Side-chain changes in a minibinder against Gallibacterium phosphohistidine phosphatase

The binder covers a loop-rich surface of phosphohistidine phosphatase from Gallibacterium, where exposed aromatic and aliphatic side chains lie among several arginines and acidic residues. All structures here are computed, and every binding outcome is inferred from them without measurement.

Target sequence: MHIFIMRHGEAAFYAASDRERPLTARGQEQAQQQGEWLQQQGWQPDFMLVSPYLRAQQTYQQVCKALNIAENGENWDNLTPYGNAYLVADYLDTLAKDGIKNVLLISHLPLVDDIVQALGVTQAIAFHTATLVEINYTNGKGTLLQIKQPDI

Starting binder, an 89-residue helical miniprotein: QESLEEELKEFEKYVKDRIEFLKERGLYDAAEELKEMFESVMIQIKQNIGDERAVYQIMDDFVYYAGYFVFKILKEYGSEEDLEEFLKQ

The two are predicted to dock like this:
Amino acid sequence: MHIFIMRHGEAAFYAASDRERPLTARGQEQAQQQGEWLQQQGWQPDFMLVSPYLRAQQTYQQVCKALNIAENGENWDNLTPYGNAYLVADYLDTLAKDGIKNVLLISHLPLVDDIVQALGVTQAIAFHTATLVEINYTNGKGTLLQIKQPDI
Amino acid sequence: QESLEEELKEFEKYVKDRIEFLKERGLYDAAEELKEMFESVMIQIKQNIGDERAVYQIMDDFVYYAGYFVFKILKEYGSEEDLEEFLKQ
Repeated sequence: MHIFIMRHGEAAFYAASDRERPLTARGQEQAQQQGEWLQQQGWQPDFMLVSPYLRAQQTYQQVCKALNIAENGENWDNLTPYGNAYLVADYLDTLAKDGIKNVLLISHLPLVDDIVQALGVTQAIAFHTATLVEINYTNGKGTLLQIKQPDI
Repeated sequence: QESLEEELKEFEKYVKDRIEFLKERGLYDAAEELKEMFESVMIQIKQNIGDERAVYQIMDDFVYYAGYFVFKILKEYGSEEDLEEFLKQ
């Protein structure tokens, strides 16, 4: 199974709550450019999992727009910053058994680090805003394929 | 889009509200540690004030450190109600 793990784009602080912090203009551009990069790779998700937080939702919307796909991903509370990476790995194992090939996850620090580690990847990864991390996850073992940092 | 100055005021408010959240629940050692982390990050922000992208990156990174610190403290030493109230933020 091929997995892209994405941290949300740069977010503003002027908001009613943390969960309602929107992307900045740069954050929107980061998400758009990372989605365009995925398009250029010829990569399409079969399944998408997204944090319900506004900044993750807006990142997701930009990626879907760039890929020219419907916003039919699942919102999952366990992808919020305080989610359980063990439960995320278990769900990914279920998706693999169901024959899902390409998964996009959009979440936050520190959880994206914990998910990478739960998949068996031990390399230190710098998750900047909108960073994409590509993992091959086969037979419960993860291999880091690449890290795509935003150019902005 | 708000100016960087307005964004910094909201960031400071975010952190101070978390410090106060801990104090209100009698978690004074944790509140002091978070305050020290905040003082350190404000020095780093001032050193980078001419680079708006760097300032946003420092603020975004600190929010996850601060939020996770508060979450761990509440999970270990707080009540279920304290943790639930924090997670609504």

Initially, the binder's first and third helices enclose target Phe13. The third helix also forms salt bridges with target Arg7, Arg21 and Arg26, rests against Leu109 and Pro110, and joins the fourth helix around target Tyr82. Each variant carries one change to the binder and is compared with the parent, the best design up to that point.

Changing glutamate 10 to lysine is predicted to diminish binding. Both side chains lie against target Phe13 and Tyr14, but with lysine, binder Glu7 loses its packing on Phe13 and its hydrogen bond to the Tyr14 backbone, and binder Gln1 leaves target Thr24. The charge reversal may unsettle the start of the first helix.

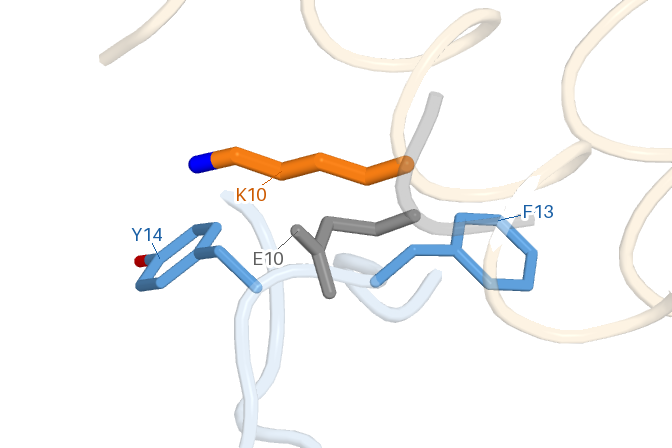
Glutamate 10 to lysine beside target Phe13 and Tyr14, with the old side chain in gray, the new one in orange and target residues in blue. These views use one predicted model apiece and draw its polar contacts as dashes; the text follows the consensus of the predictions, so the two can differ.

The variant with tyrosine 56 changed to arginine ranks far lower. In the parent, this third-helix tyrosine rests on target Glu10 and Thr24, whereas the variant has no reliably predicted placement. A long, positively charged side chain may be a poor neighbor for target Arg26.

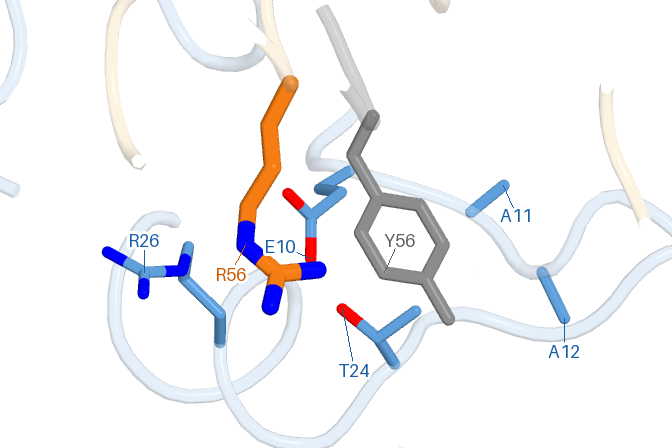
Tyrosine 56 to arginine, with target Glu10, Thr24 and Arg26.

With aspartate 60 changed to valine, predicted binding is much weaker. The aspartate, also on the third helix, forms a salt bridge with target Arg21 and a hydrogen bond to the target backbone at Ala11. Valine can make neither and instead touches target Phe13 in a different binding orientation. This polar site appears to need the carboxylate.

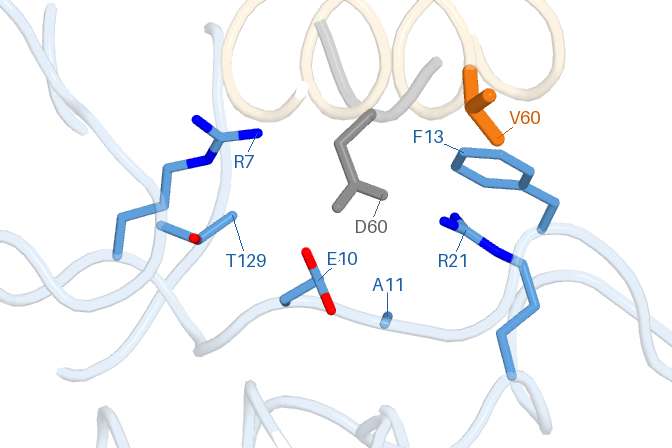
Aspartate 60 to valine, with target Arg7, Ala11, Phe13 and Arg21.

Changing arginine 53 to asparagine gives a variant that scores below the parent. The arginine extends from the third helix along target Arg26 and Ile152. Asparagine keeps contact with Arg26 and hydrogen bonds to it, but no longer reaches Ile152, and binder Gln89 loses a backbone hydrogen bond with target Arg19. Reach may matter more here than the added hydrogen bond.

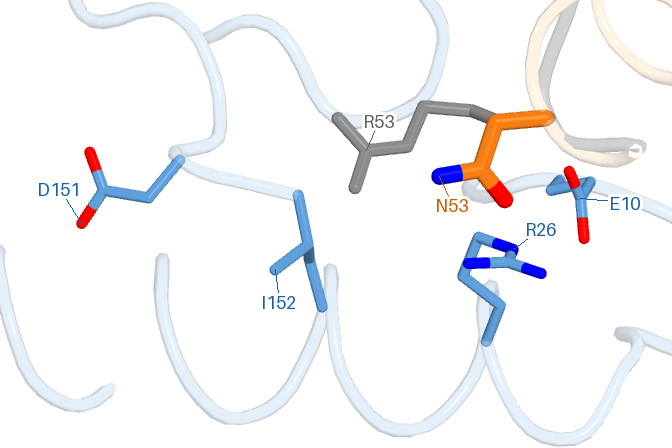
Arginine 53 to asparagine, with target Arg26, Asp151 and Ile152.

Changing tyrosine 64 to phenylalanine is predicted to diminish binding sharply. Either ring sits against target Leu109 and Pro110 from the third helix, so the local contacts do not explain the result. The losses lie elsewhere: binder Gln1 and Glu7 separate from target Thr24 and Phe13, respectively, and binder Asp60 gives up its hydrogen bond to target Ala11.

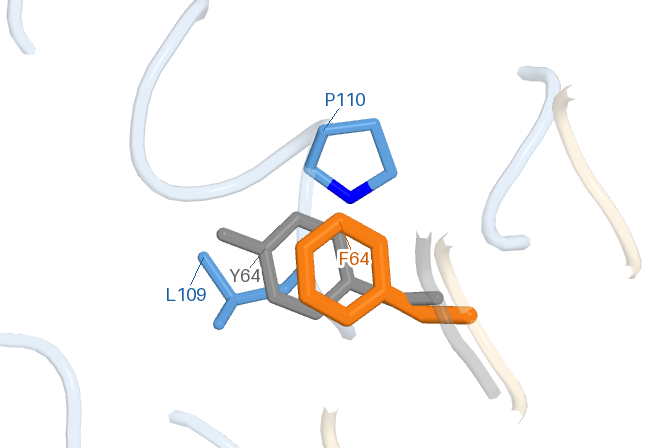
Tyrosine 64 to phenylalanine, with target Leu109 and Pro110.

A change of glutamate 52 to tryptophan ranks lower. The glutamate, on the third helix, pairs with target Arg26, which the indole only grazes. Binder Asp60 also gains a salt bridge with target Arg7 while losing its bond to Ala11. Trading a charge pair for a large ring with little to rest on is a plausible cost.

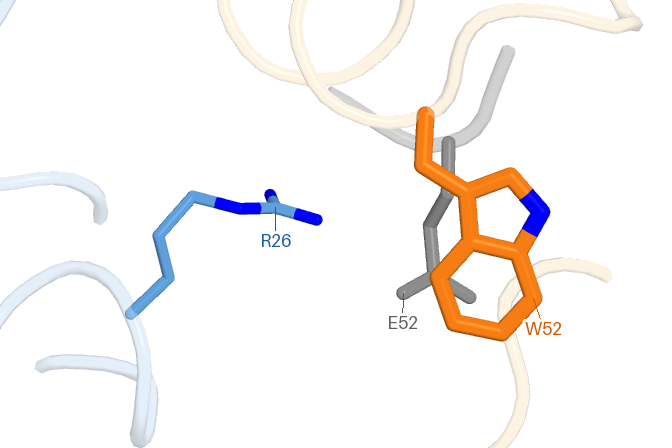
Glutamate 52 to tryptophan, with target Arg26.

Changing glutamate 10 to phenylalanine leaves predicted binding about the same. The ring keeps the contacts with target Phe13 and Tyr14 and adds Ala15, and the backbone at binder Gly67 and Tyr68 gains hydrogen bonds to target Tyr82. However, binder Glu52 and Asp61 lose their salt bridges, and Asp60 loses its bond to target Ala11. These effects may cancel, and the starting design remains the parent.

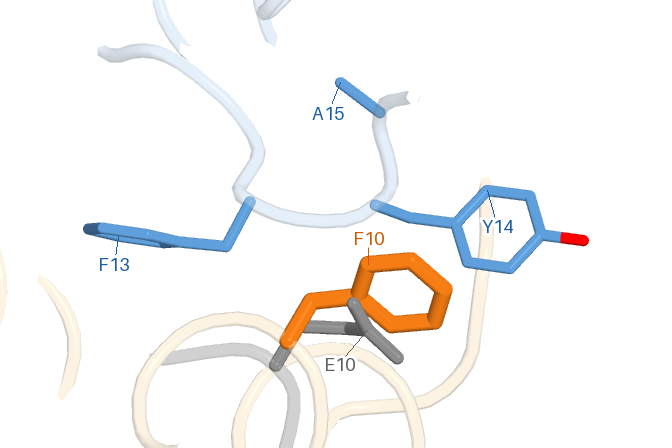
Glutamate 10 to phenylalanine, with target Phe13, Tyr14 and Ala15.

With leucine 87 changed to phenylalanine, the design scores far below the parent. This fourth-helix leucine lies against target Tyr82, but the variant cannot be placed on the target with confidence. The larger, rigid ring may not fit a space already bordered by binder Phe71 and Phe86.

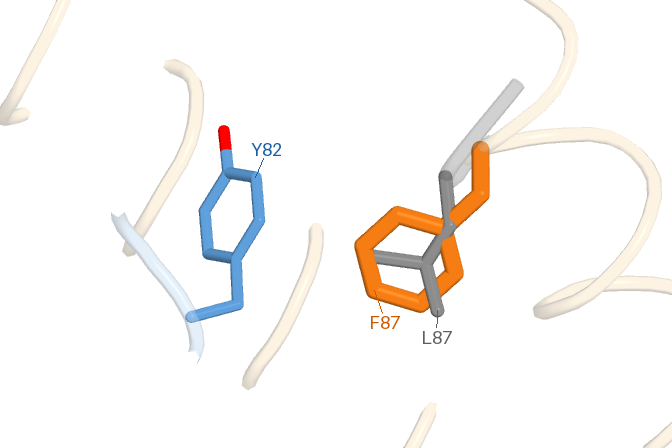
Leucine 87 to phenylalanine beside target Tyr82, with the variant overlaid on the parent's pose.

Changing phenylalanine 11 to tyrosine makes predicted binding much weaker. The first-helix ring still meets target Phe13, but hydrogen bonds are lost from binder Asp60 to target Ala11 and from binder Gln89 to target Arg19. The added hydroxyl may be hard to accommodate in the nonpolar cluster around Phe13.

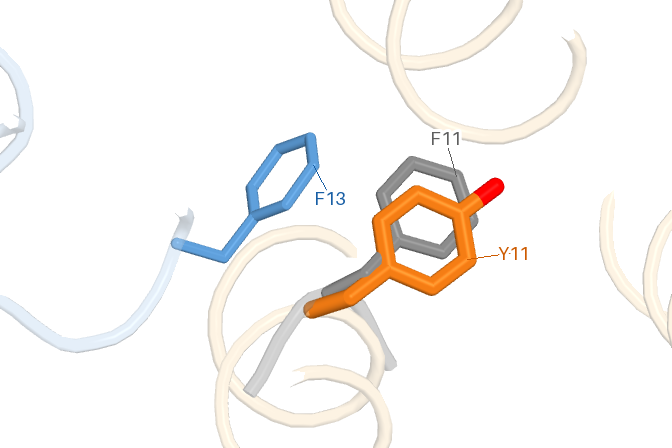
Phenylalanine 11 to tyrosine, with target Phe13.

A variant with arginine 53 changed to leucine ranks far lower. Where arginine spans target Arg26 and Ile152, leucine yields no dependable model of the complex. It is short, like asparagine, and also lacks a polar group, which may make it doubly unsuited to this partly charged surface.

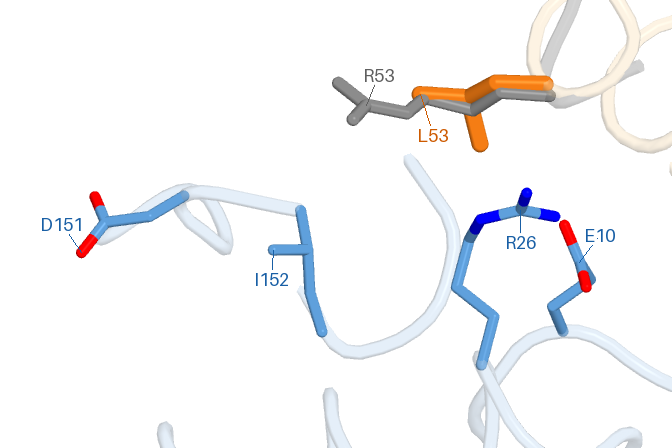
Arginine 53 to leucine near target Arg26 and Ile152, with the variant overlaid on the parent's pose.

With tyrosine 64 changed to valine, the design is predicted to bind much more tightly, and it becomes the new parent. Valine keeps contact with target Leu109 but no longer reaches Pro110. Binder Asp60 gains a salt bridge with target Arg7, and the backbone at binder Gly67 and Tyr68 hydrogen bonds to target Tyr82. The Glu52 salt bridge with target Arg26, the Tyr56 contact with target Thr24 and the Asp60 bond to target Ala11 are lost. Since phenylalanine fares poorly here, the benefit probably comes from smaller size, which may let the third helix settle differently.

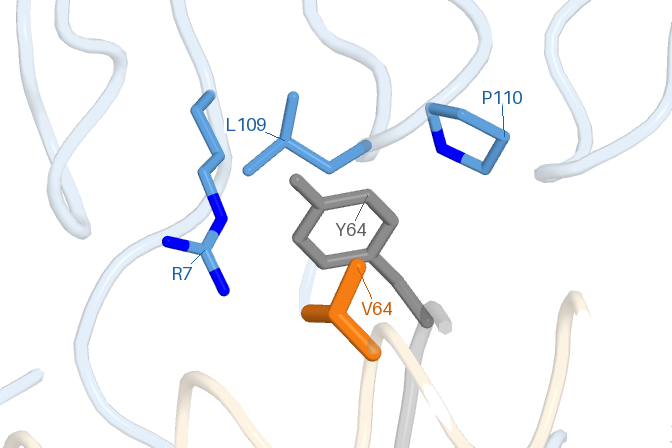
Tyrosine 64 to valine, with target Arg7, Leu109 and Pro110.

In this new parent, changing phenylalanine 71 to arginine is predicted to diminish binding greatly. The third-helix phenylalanine leans on target Tyr82, whereas arginine finds no consistent partner on the target. The binder shifts, and Tyr82 loses both the packing from binder Tyr68 and the backbone hydrogen bonds from Gly67 and Tyr68. The ring at 71 appears to hold this arrangement together.

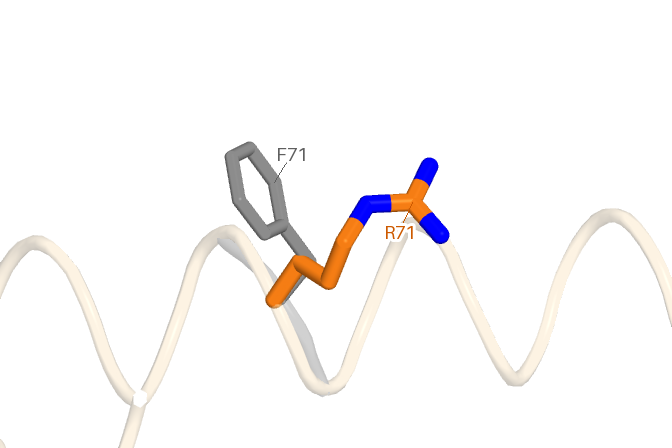
Phenylalanine 71 to arginine, with the parent overlaid on the new pose and no target residue near enough to be drawn.

Changing aspartate 60 to histidine scores far below the parent. The salt bridge with target Arg7 gives way to a hydrogen bond with target Glu10 and packing on that residue and Phe13. Binder Tyr56 loses contact with target Glu10, and the binder's own Glu10 leaves Phe13. As with valine, new contacts do not seem to replace a negative charge among the target's arginines.

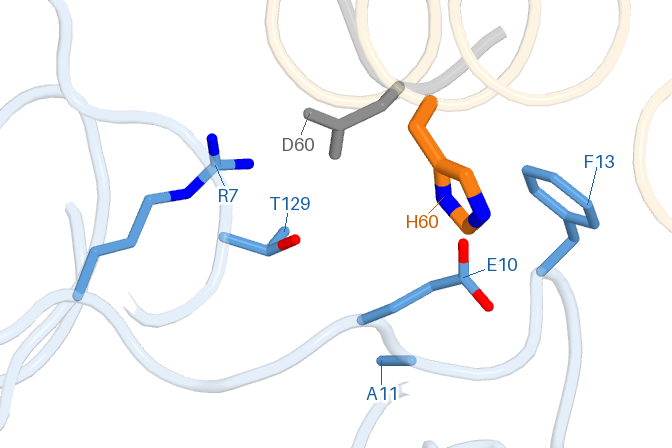
Aspartate 60 to histidine, with target Arg7, Glu10 and Phe13.

The variant with tyrosine 56 changed to glutamine ranks level with the parent and is not carried forward. Tyrosine rests on target Glu10, while glutamine only brushes Glu10 and Phe13. The ring thus seems dispensable in this parent, consistent with the earlier arginine suffering from its charge or length.

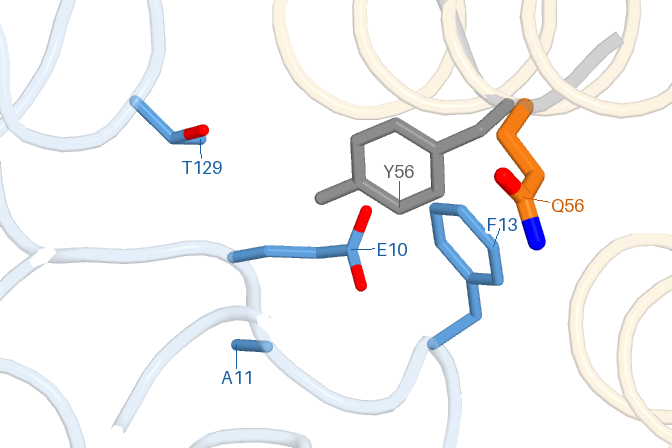
Tyrosine 56 to glutamine, with target Glu10 and Phe13.

Changing glutamine 89 to leucine is predicted to boost binding, and this variant, which retains Val64, becomes the parent. Both versions of the C-terminal residue form a backbone-to-backbone hydrogen bond with target Asp18. The only contact gained is distant, with binder Tyr56 returning to target Thr24, so the contacts offer no clear reason for the improvement.

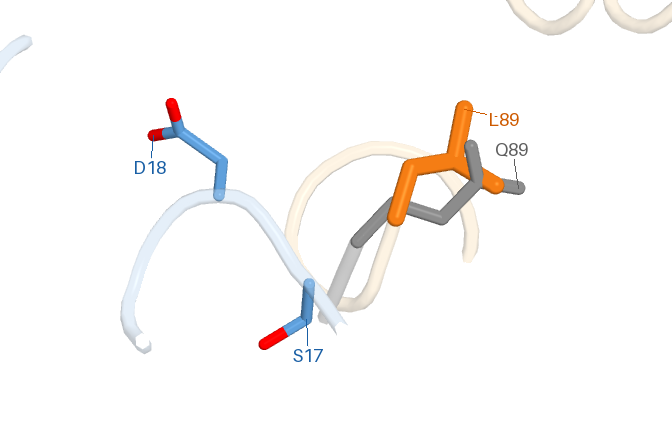
Glutamine 89 to leucine, with target Ser17 and Asp18.

With arginine 53 changed to tyrosine, predicted binding is essentially unchanged, and the parent is kept. Tyrosine covers target Arg26 and Ile152 as arginine does, without placing a positive charge beside Arg26. Set against asparagine and leucine, this suggests that the position needs a long side chain with a polar end, charged or not.

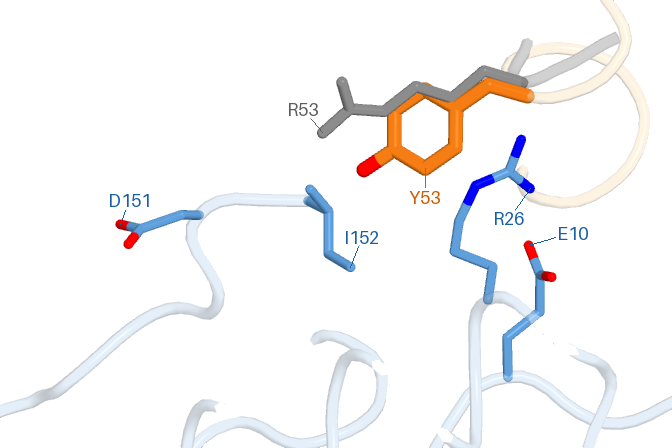
Arginine 53 to tyrosine, with target Arg26 and Ile152.

A change of lysine 88 to arginine scores about the same as the parent and is not adopted. At the end of the fourth helix, lysine makes only glancing contact with target Ser17, and arginine adds an equally light touch on Arg19. The change preserves the charge at a peripheral position, which probably explains its neutrality.

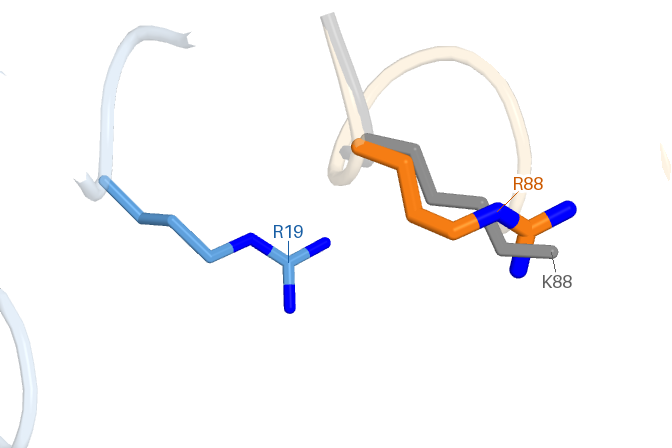
Lysine 88 to arginine, with target Arg19.

With glycine 67 changed to phenylalanine, the design is predicted to bind far more weakly. The glycine backbone, on the third helix, hydrogen bonds to target Tyr82, whereas the variant has no well-supported position on the target. A bulky ring probably blocks the close approach that glycine allows.

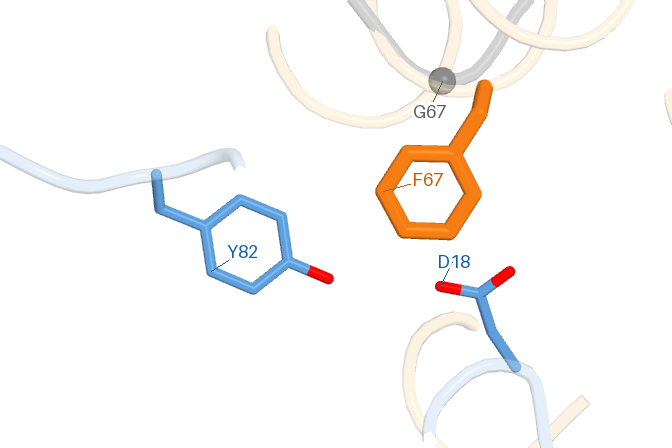
Glycine 67 to phenylalanine, with target Asp18 and Tyr82.

The best design overall carries two changes, tyrosine 64 to valine and glutamine 89 to leucine. It ranks far higher than the starting design, and its interface is predicted with confidence.

Final binder sequence: QESLEEELKEFEKYVKDRIEFLKERGLYDAAEELKEMFESVMIQIKQNIGDERAVYQIMDDFVVYAGYFVFKILKEYGSEEDLEEFLKL

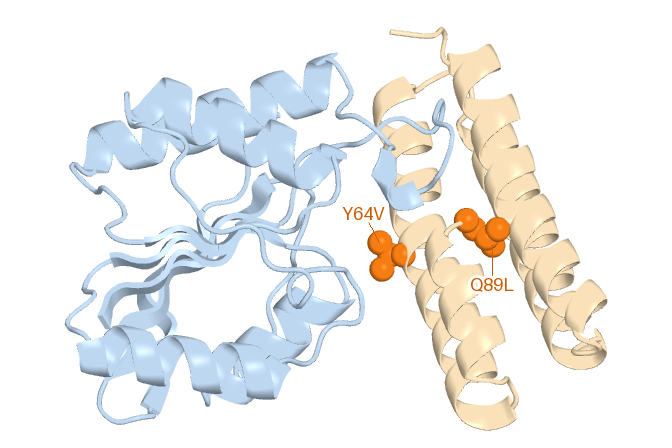
The final complex, with the target in pale blue, the binder in pale orange and the side chains that differ from the start as orange spheres.

The predictions favor a binder that encloses two aromatic residues of the target and supplies an acid between them. Target Phe13 is held by nonpolar binder residues Phe11, Met59 and Val63, with Glu7 bonding to the adjacent target backbone. Target Tyr82 is surrounded by binder Tyr68, Phe71, Phe86 and Leu87, with Gly67 leaving room for backbone hydrogen bonds. Binder position 60 favors aspartate facing target Arg7, position 64 a small nonpolar side chain against target Leu109, and position 53 a long, polar-tipped one across target Arg26 and Ile152. Leucine is preferred to glutamine at 89, although its hydrogen bond uses only the backbone.

Binder positions 10, 56 and 88 tolerate some variation, but lysine at 10 and arginine at 56 are disfavored. The predictions also argue against added bulk at 67 or 87, an aromatic ring at 64, a hydroxyl on the ring at 11, arginine at 71, tryptophan at 52, shorter side chains at 53 and loss of the negative charge at 60.